Nanobody variants against a DUF309 domain-containing protein

The target is a DUF309 domain-containing protein from Verrucomicrobiota, or possibly one domain of it. The site is a mostly helical surface, with adjoining loop residues, toward the C-terminal end of the sequence.

Target sequence: MSKKDHKVAALMEGIEAGEHDPHLVGYLRCFNSQKFYEAHDVLEALWLKDRTGPDGDFFKGMIQFAGAFVHLQKSRNRPAKVLFLRCTTYLSKYPSKFYALDVAGIIKLAKYNASFLEEFEGEGEMLLKNIPELNLNENYTAHKLAD

The binder is a 126-residue nanobody with three binding loops, CDR1 to CDR3.

Starting sequence: QVQLVESGGGLVQPGGSLRLSCAASGFTLDDDNLFIIGWFRQAPGQGLEAVAAILPMYGELYYADSVKGRFTISRDNSKNTLYLQMNSLRAEDTAVYYCAALLEDPSDPSAYNRYWGQGTLVTVSS

The predicted pose of the binder on its target:
């Protein structure tokens, strides 16, 4: 088991995912705590096991979405903009509600952040303030990965 | 069609105040498709500079460092009008001020449309 596998297992400790995938719940917990590097790593662990499956591009898009915020935390505004735009091309392949997430809302936030970074060079720190939380829908059926 | 019409510019002495207005039509200031609305300026011989903006999705206000504490951006949704209150004006604030809006492009998920007003001249001169 690699150092990354142990790190991911620690990040997921105590998760009660119910019918949801524990990696997705772990991603959301990390994301909403502005632990974007950790969110990226948690979901990447799932993605690498099923990257060629029908949902591989969804997880790739979500990983890139968290990765864009990692770049913002490091004051790397141009790479952040690139990832915000790129993640929308992957996420747009999926329904507006998917895995009990508002995927359309995530795409809109990514487009918004890319437009801000284009028009307000050097001001990427503004996008780390008051980030909307990503929450699961209460009336949804969880999407499960195939083995 | 989207239109932005600025007013309130003029000649003022250093230390004075002006209030700029931007009347919007073709969209509402509380529209979910409004990404950003704000003020930009262009001094003679200079490029465009972002002055102040409202970031609705974040519930935040942006101000350039050069205007913090002196300028206040606000909006009145009932009048569909954006404002810029400019206090303690300085000679370097002399510029044409533009209202601008960035709206989501419904036909291109990776794009937005930018709309400009015609501009209003502010001259700060002793």
């Amino acid at each position: 088991m690699s150092k990354k596998d142990h790190k991911v297992a620690a990040l997921m400790e105590g998760i009660e995912a119910g019918e949801h995938d524990p990696h997705l719940v772990g991603y959301l917990r990390c994301f909403n705590s502005q632990k974007f590097y950790e969110a990226h790593d948690v979901l990447e662990a799932l993605w690498l096991k099923d990257r060629t499956g029908p949902d591989g591009d969804f997880f790739k898009g979500m990983i890139q979405f968290a990765g864009a915020f990692v770049h913002l935390q490091k004051s790397r505004n141009r790479p952040a903009k690139v990832l915000f735009l790129r993640c929308t091309t992957y996420l747009s392949k999926y329904p507006s509600k998917f895995y009990a997430l508002d995927v359309a809302g995530i795409i809109k936030l990514a487009k918004y952040n890319a437009s801000f970074l284009e028009e307000f060079e050097g001001e990427g720190e503004m996008l780390l303030k008051n980030i909307p939380e990503l929450n699961l829908n209460e009336n949804y059926t969880a999407h499960k990965l195939a083995d | 069609q989207v239109q932005l019409v600025e007013s309130g510019g003029g000649l003022v002495q250093p230390g004075g105040s002006l209030r700029l207005s931007c009347a919007a039509s073709g969209f509402t200031l509380d529209d979910d498709n409004l990404f950003i609305i704000g003020w930009f300026r262009q001094a003679p011989g200079q490029g465009l500079e972002a002055v102040a903006a409202i970031l609705p999705m974040y519930g935040e206000l942006y101000y350039a460092d050069s205007v913090k504490g002196r300028f206040t951006i606000s909006r009145d949704n009932s009048k569909n009008t954006l404002y810029l209150q400019m206090n303690s004006l300085r000679a370097e604030d002399t510029a044409v001020y533009y209202c601008a809006a960035l709206l989501e492009d419904p036909s291109d998920p990776s794009a937005y449309n930018r709309y400009w007003g015609q501009g209003t001249l502010v001259t700060v001169s002793s």

All structures and binding effects here come from computation, not experiment. Residues are numbered sequentially along each chain, not by an antibody scheme. Each round is compared with the working design, the best variant so far.

1. Binder Y58 in CDR2 lies against target L109, Y112, N113, L127 and I131, and hydrogen-bonds to N113, L127 and N130. Does Y58->T make a better binder? No, the two are predicted to be on par. Threonine touches only target Y112, which suggests that tyrosine's many contacts bring little net benefit. Y58 stays.

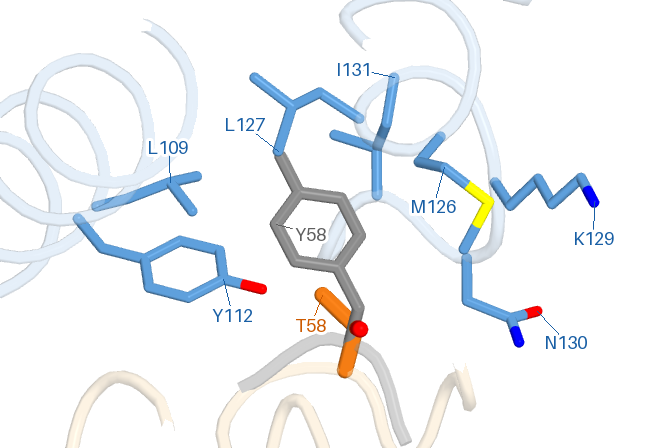
Y58->T, with the old side chain gray, the new one orange, and target residues including L109, Y112 and L127 blue. Here and below, any dashes link polar atoms that lie close in one sampled model; the text follows the consensus of the predictions, so the two can differ.

2. Binder E104 in CDR3 forms salt bridges with target K108 and K111, while Y58 sits as before. Is binding impaired by Y58->I/E104->D? Not at all; predicted binding is greatly enhanced, and this becomes the working design. I58 touches target Y112 and keeps the backbone hydrogen bond to N130, and D104 pairs with K111 alone. Binder E60, D105 and P109 gain hydrogen bonds to target N130, K111 and T88, respectively. The smaller side chains may let both loops settle better, but neither mutation can be credited alone.

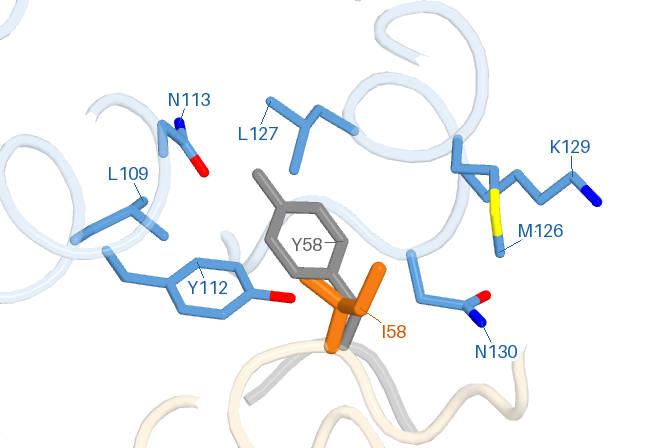
Y58->I beside target L109, Y112, N113 and N130.

3. Binder F35 in CDR1 rests on target K108, K111 and Y112. How should F35->Y rank against the working design? Far below it in predicted binding. Tyrosine keeps those neighbors and adds target S115, so the contacts do not explain the loss. One possibility is that its hydroxyl is costly to bury.

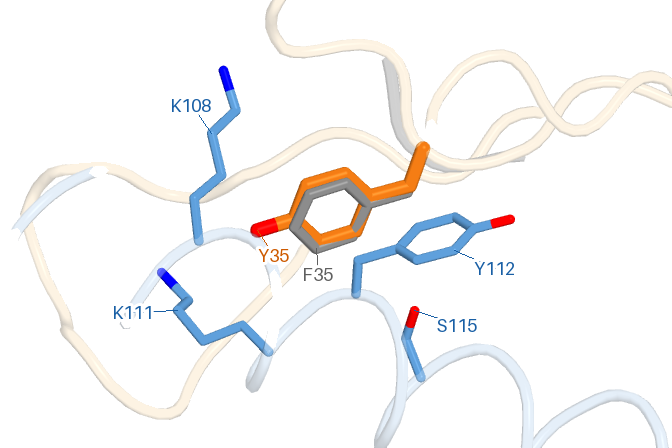
F35->Y among target K108, K111, Y112 and S115.

4. F35->E puts an acid in place of the ring that meets target K108, K111 and Y112. Is this a better binder? No, it is predicted to be much poorer. No reliable bound arrangement emerges. Lysines have long hydrocarbon stems, and these may offer a nonpolar surface here despite their charged tips.

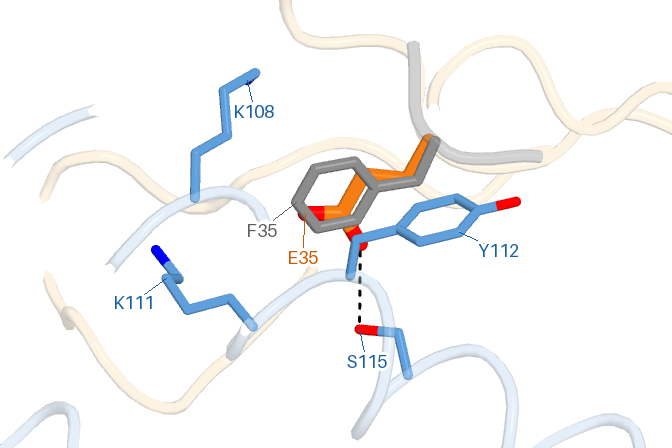
F35->E with target K108, K111, Y112 and S115.

5. Binder L55 in CDR2 leans on target F116. Is binding impaired by L55->A? Yes, severely, according to the prediction. Alanine still reaches F116, but a methyl group probably covers much less of that aromatic ring than leucine does.

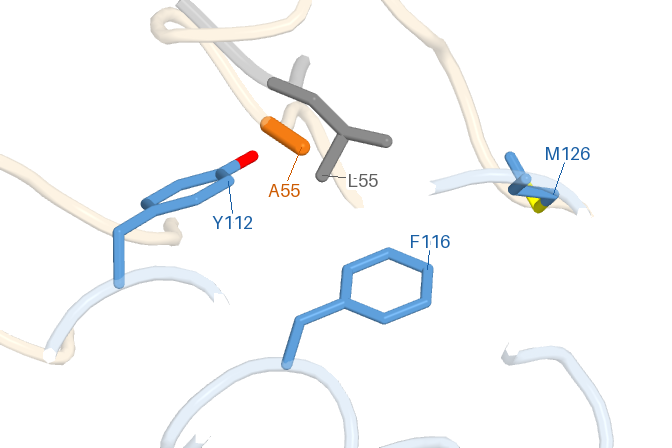
L55->A near target Y112, F116 and M126.

6. Binder P106 in CDR3 only grazes target K111. Where does P106->L rank? Below the working design in computed binding. Leucine finds no lasting contact, and binder Y62 loses touch with target M126. Proline's restricted backbone may help shape the loop.

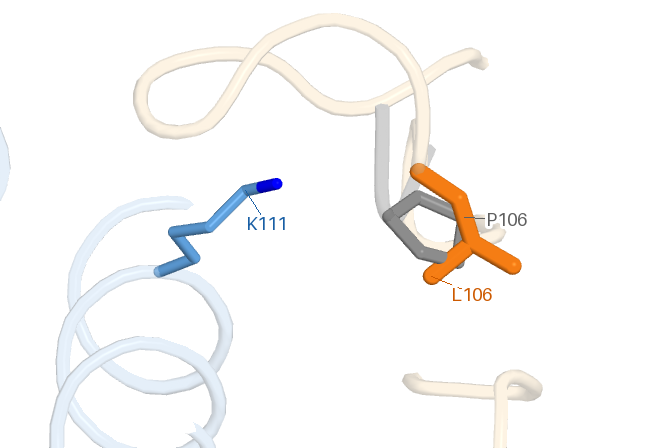
P106->L near target K111.

7. Binder D32 in CDR1 hydrogen-bonds through its backbone to target K108. Does D32->G give a better binder? No, they are modelled as about equal, and D32 stays. Glycine makes the same bond, so the acidic side chain seems dispensable.

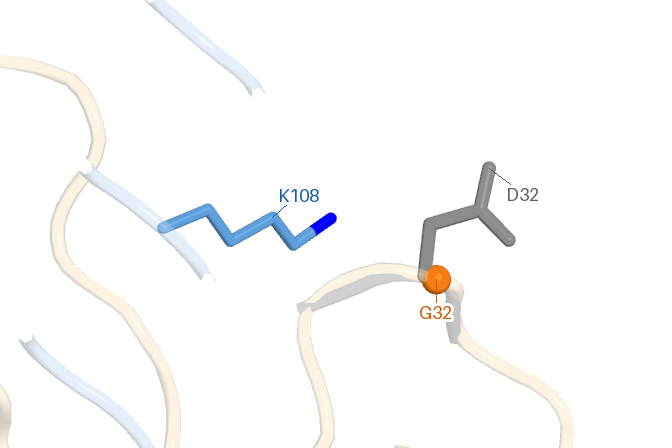
D32->G beside target K108.

8. In CDR2, binder L55 touches target F116, and binder Y62 touches F120, E123 and M126. Does L55->K/Y62->T impair binding? Yes, the predicted loss is large. The complex cannot be modelled with confidence. Adding a charge and removing a ring could each disrupt this largely nonpolar patch, and their effects cannot be separated.

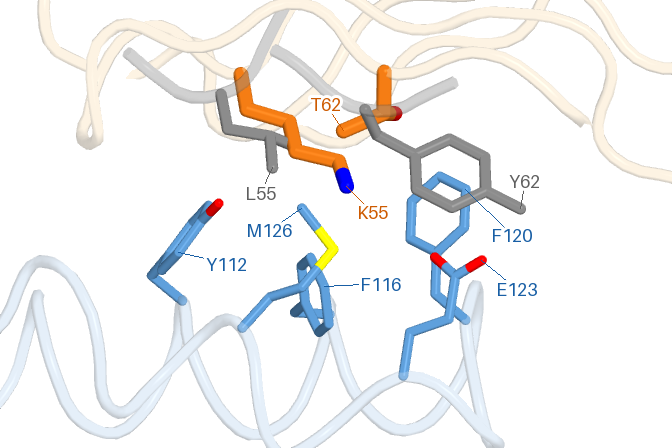
L55->K/Y62->T facing target F116, F120, E123 and M126.

9. P106->V replaces the binder proline that brushes target K111. How should it rank? Below the working design in predicted binding. Valine makes no steady contact, and the backbone hydrogen bond from binder P109 to target T88 disappears. As with leucine, this points to a structural role for proline.

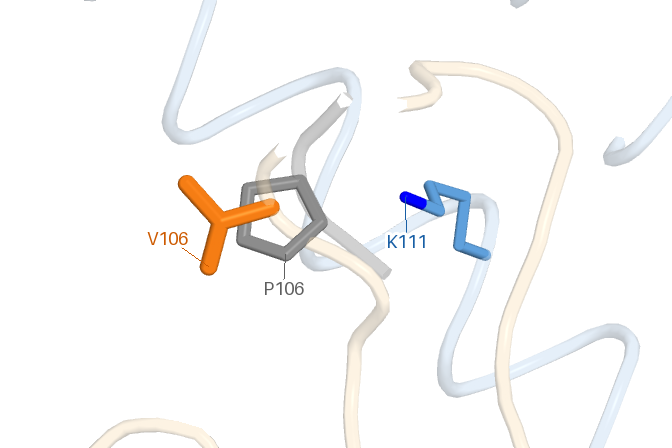
P106->V near target K111.

10. Binder N33 in CDR1 makes only glancing contact with target K108. Is the N33->D version a better binder? No, the prediction puts them on par, and N33 stays. Aspartate does form a salt bridge with K108, but the cost of shedding water from both charges may cancel the gain.

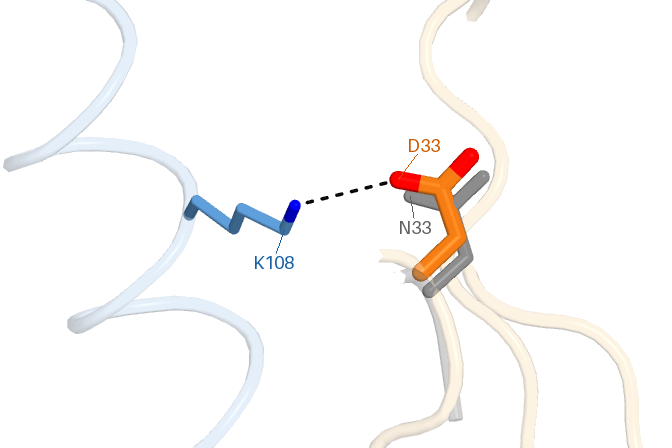
N33->D beside target K108.

11. F35->D swaps the ring lying on target K108, K111 and Y112 for a short acid. Is binding impaired? Yes, computed binding falls sharply. As with glutamate, no dependable placement is found, suggesting that opposite charge cannot substitute for the ring's packing.

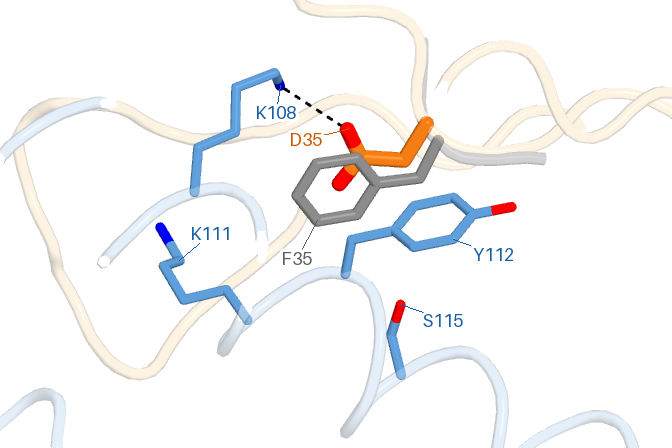
F35->D with target K108, K111, Y112 and S115.

12. F35->G removes that side chain from target K108, K111 and Y112 altogether. Where does it rank? Below the working design in predicted binding. Glycine scarcely reaches target Y112, and binder A111 loses a backbone hydrogen bond to K111. The binder's own Y112 gains contact with target K111 and Y112, which may explain why the loss is milder than with tyrosine or the acids.

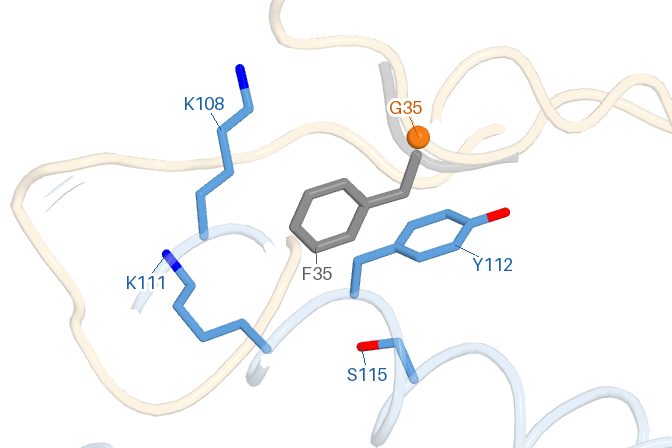
F35->G among target K108, K111, Y112 and S115.

13. Binder R114 in CDR3 forms a salt bridge with target E119. Does R114->K make a better binder? No, they are expected to bind similarly, and R114 stays. Lysine lies against E119 and keeps the bridge, so positive charge appears to be what matters.

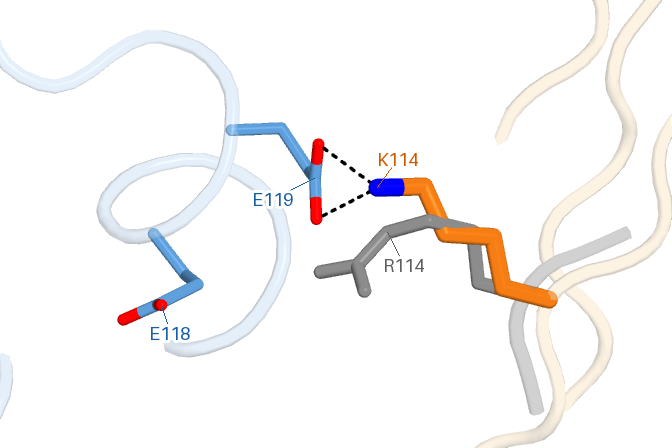
R114->K opposite target E118 and E119.

14. Binder L102 in CDR3 sits against target E119. Is binding impaired by L102->V? No, it is predicted to improve, and V102 joins the working design. Valine keeps the contact, binder Y112 gains target K111 and A114, and binder I36 trades target F116 for E119. The shorter side chain may give its neighbors room to fit better.

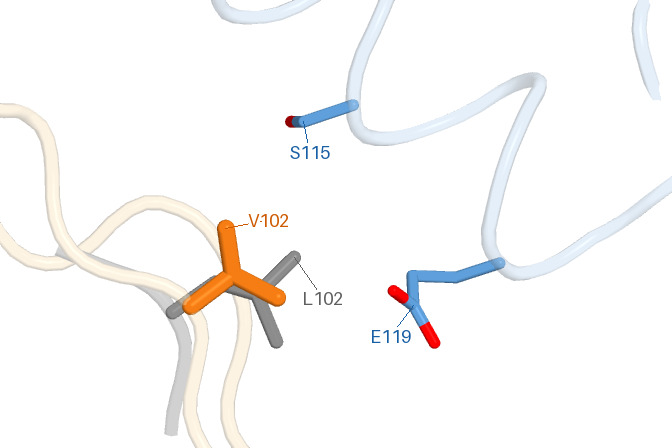
L102->V near target S115 and E119.

15. Binder F35 still rests on target K108, K111 and Y112. How should F35->V rank against the updated working design? Far below it in predicted binding. No trustworthy complex is obtained. Being nonpolar is apparently not enough, and a short, branched side chain may be a poor match for space that suits a flat ring.

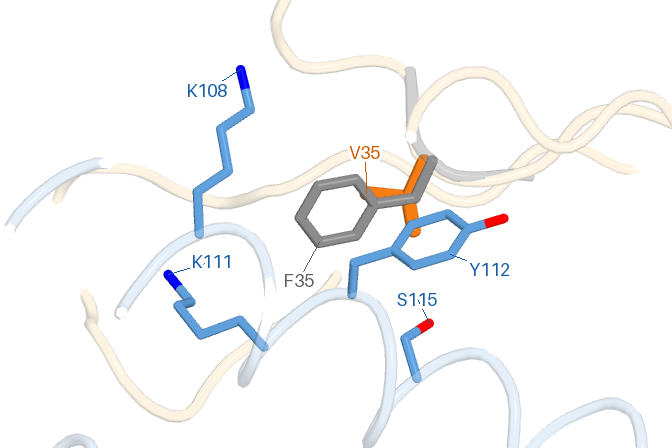
F35->V with target K108, K111, Y112 and S115.

16. Binder P109 in CDR3 touches target S92 and makes a backbone hydrogen bond to T88. Is the P109->G version a better binder? Yes, it is predicted to be, and G109 is carried forward. The bond to T88 survives without the S92 contact. Binder I58 now rests against target N130, while binder E60 exchanges its N130 hydrogen bond for contact with target M126. A freer backbone may relieve strain in the loop.

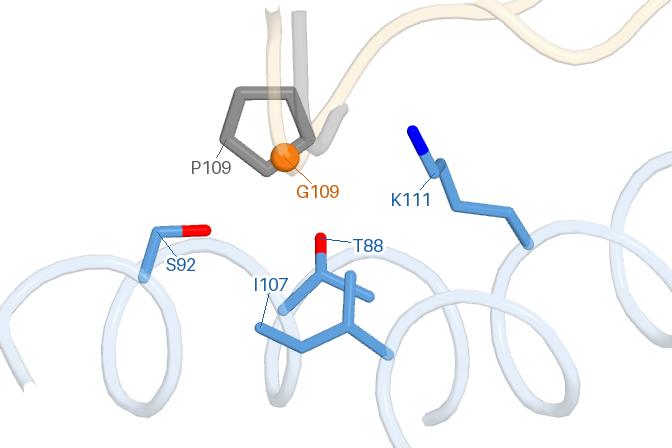
P109->G near target T88, S92, I107 and K111.

17. Binder Y62 lies on target F120 and E123, and binder R114 forms salt bridges with E118 and E119. Does Y62->W/R114->Y impair binding? Yes, predicted binding weakens, and neither mutation is kept. W62 retains both neighbors, while Y114 touches and hydrogen-bonds to E119 without any salt bridge. Binder A53 and L55 lose target F120, and binder V102 loses E119. Lost charge, crowding by tryptophan or both could be responsible.

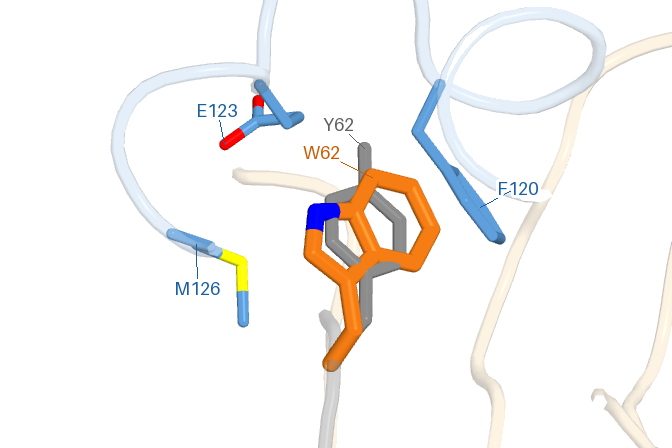
Y62->W beside target F120, E123 and M126.

The best design overall carries Y58->I/L102->V/E104->D/P109->G. It is predicted to bind far better than the start, and its interface is modelled with confidence.

Final sequence: QVQLVESGGGLVQPGGSLRLSCAASGFTLDDDNLFIIGWFRQAPGQGLEAVAAILPMIGELYYADSVKGRFTISRDNSKNTLYLQMNSLRAEDTAVYYCAAVLDDPSDGSAYNRYWGQGTLVTVSS

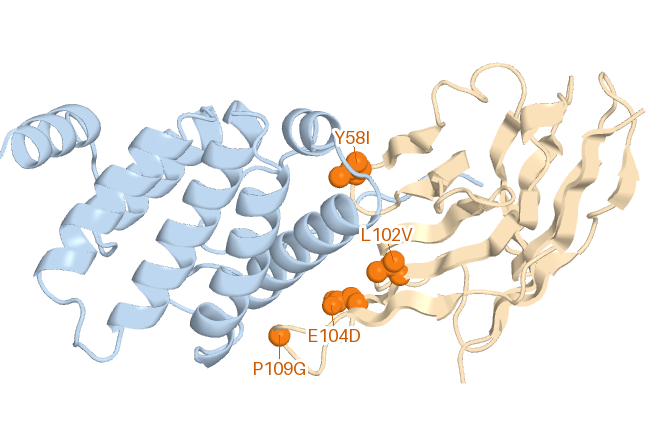
The final complex, with the target pale blue, the binder pale orange and side chains that differ from the start as orange spheres.

Against this target, the predictions favor phenylalanine at binder position 35, lying across target K108, K111 and Y112. They also favor nonpolar cover for target F116 and F120, supplied by binder L55 together with I36, A50, A53 and Y62. Around this packing, the preferred design sets a positive residue at 114 against target E118 and E119, and aspartate at 104 against K111, although D104 is tested only together with I58. Elsewhere in CDR3, the predictions prefer valine at 102, proline at 106 and glycine at 109, in a loop that hydrogen-bonds to target T88 and K111.

The changes to avoid are replacing binder F35, even with tyrosine, shrinking L55 to alanine, and exchanging P106 for a branched side chain. The pairs L55->K/Y62->T and Y62->W/R114->Y are also disfavored. Binder positions 32 and 33 tolerate the mutations tried, and an added salt bridge from position 33 brings no predicted gain.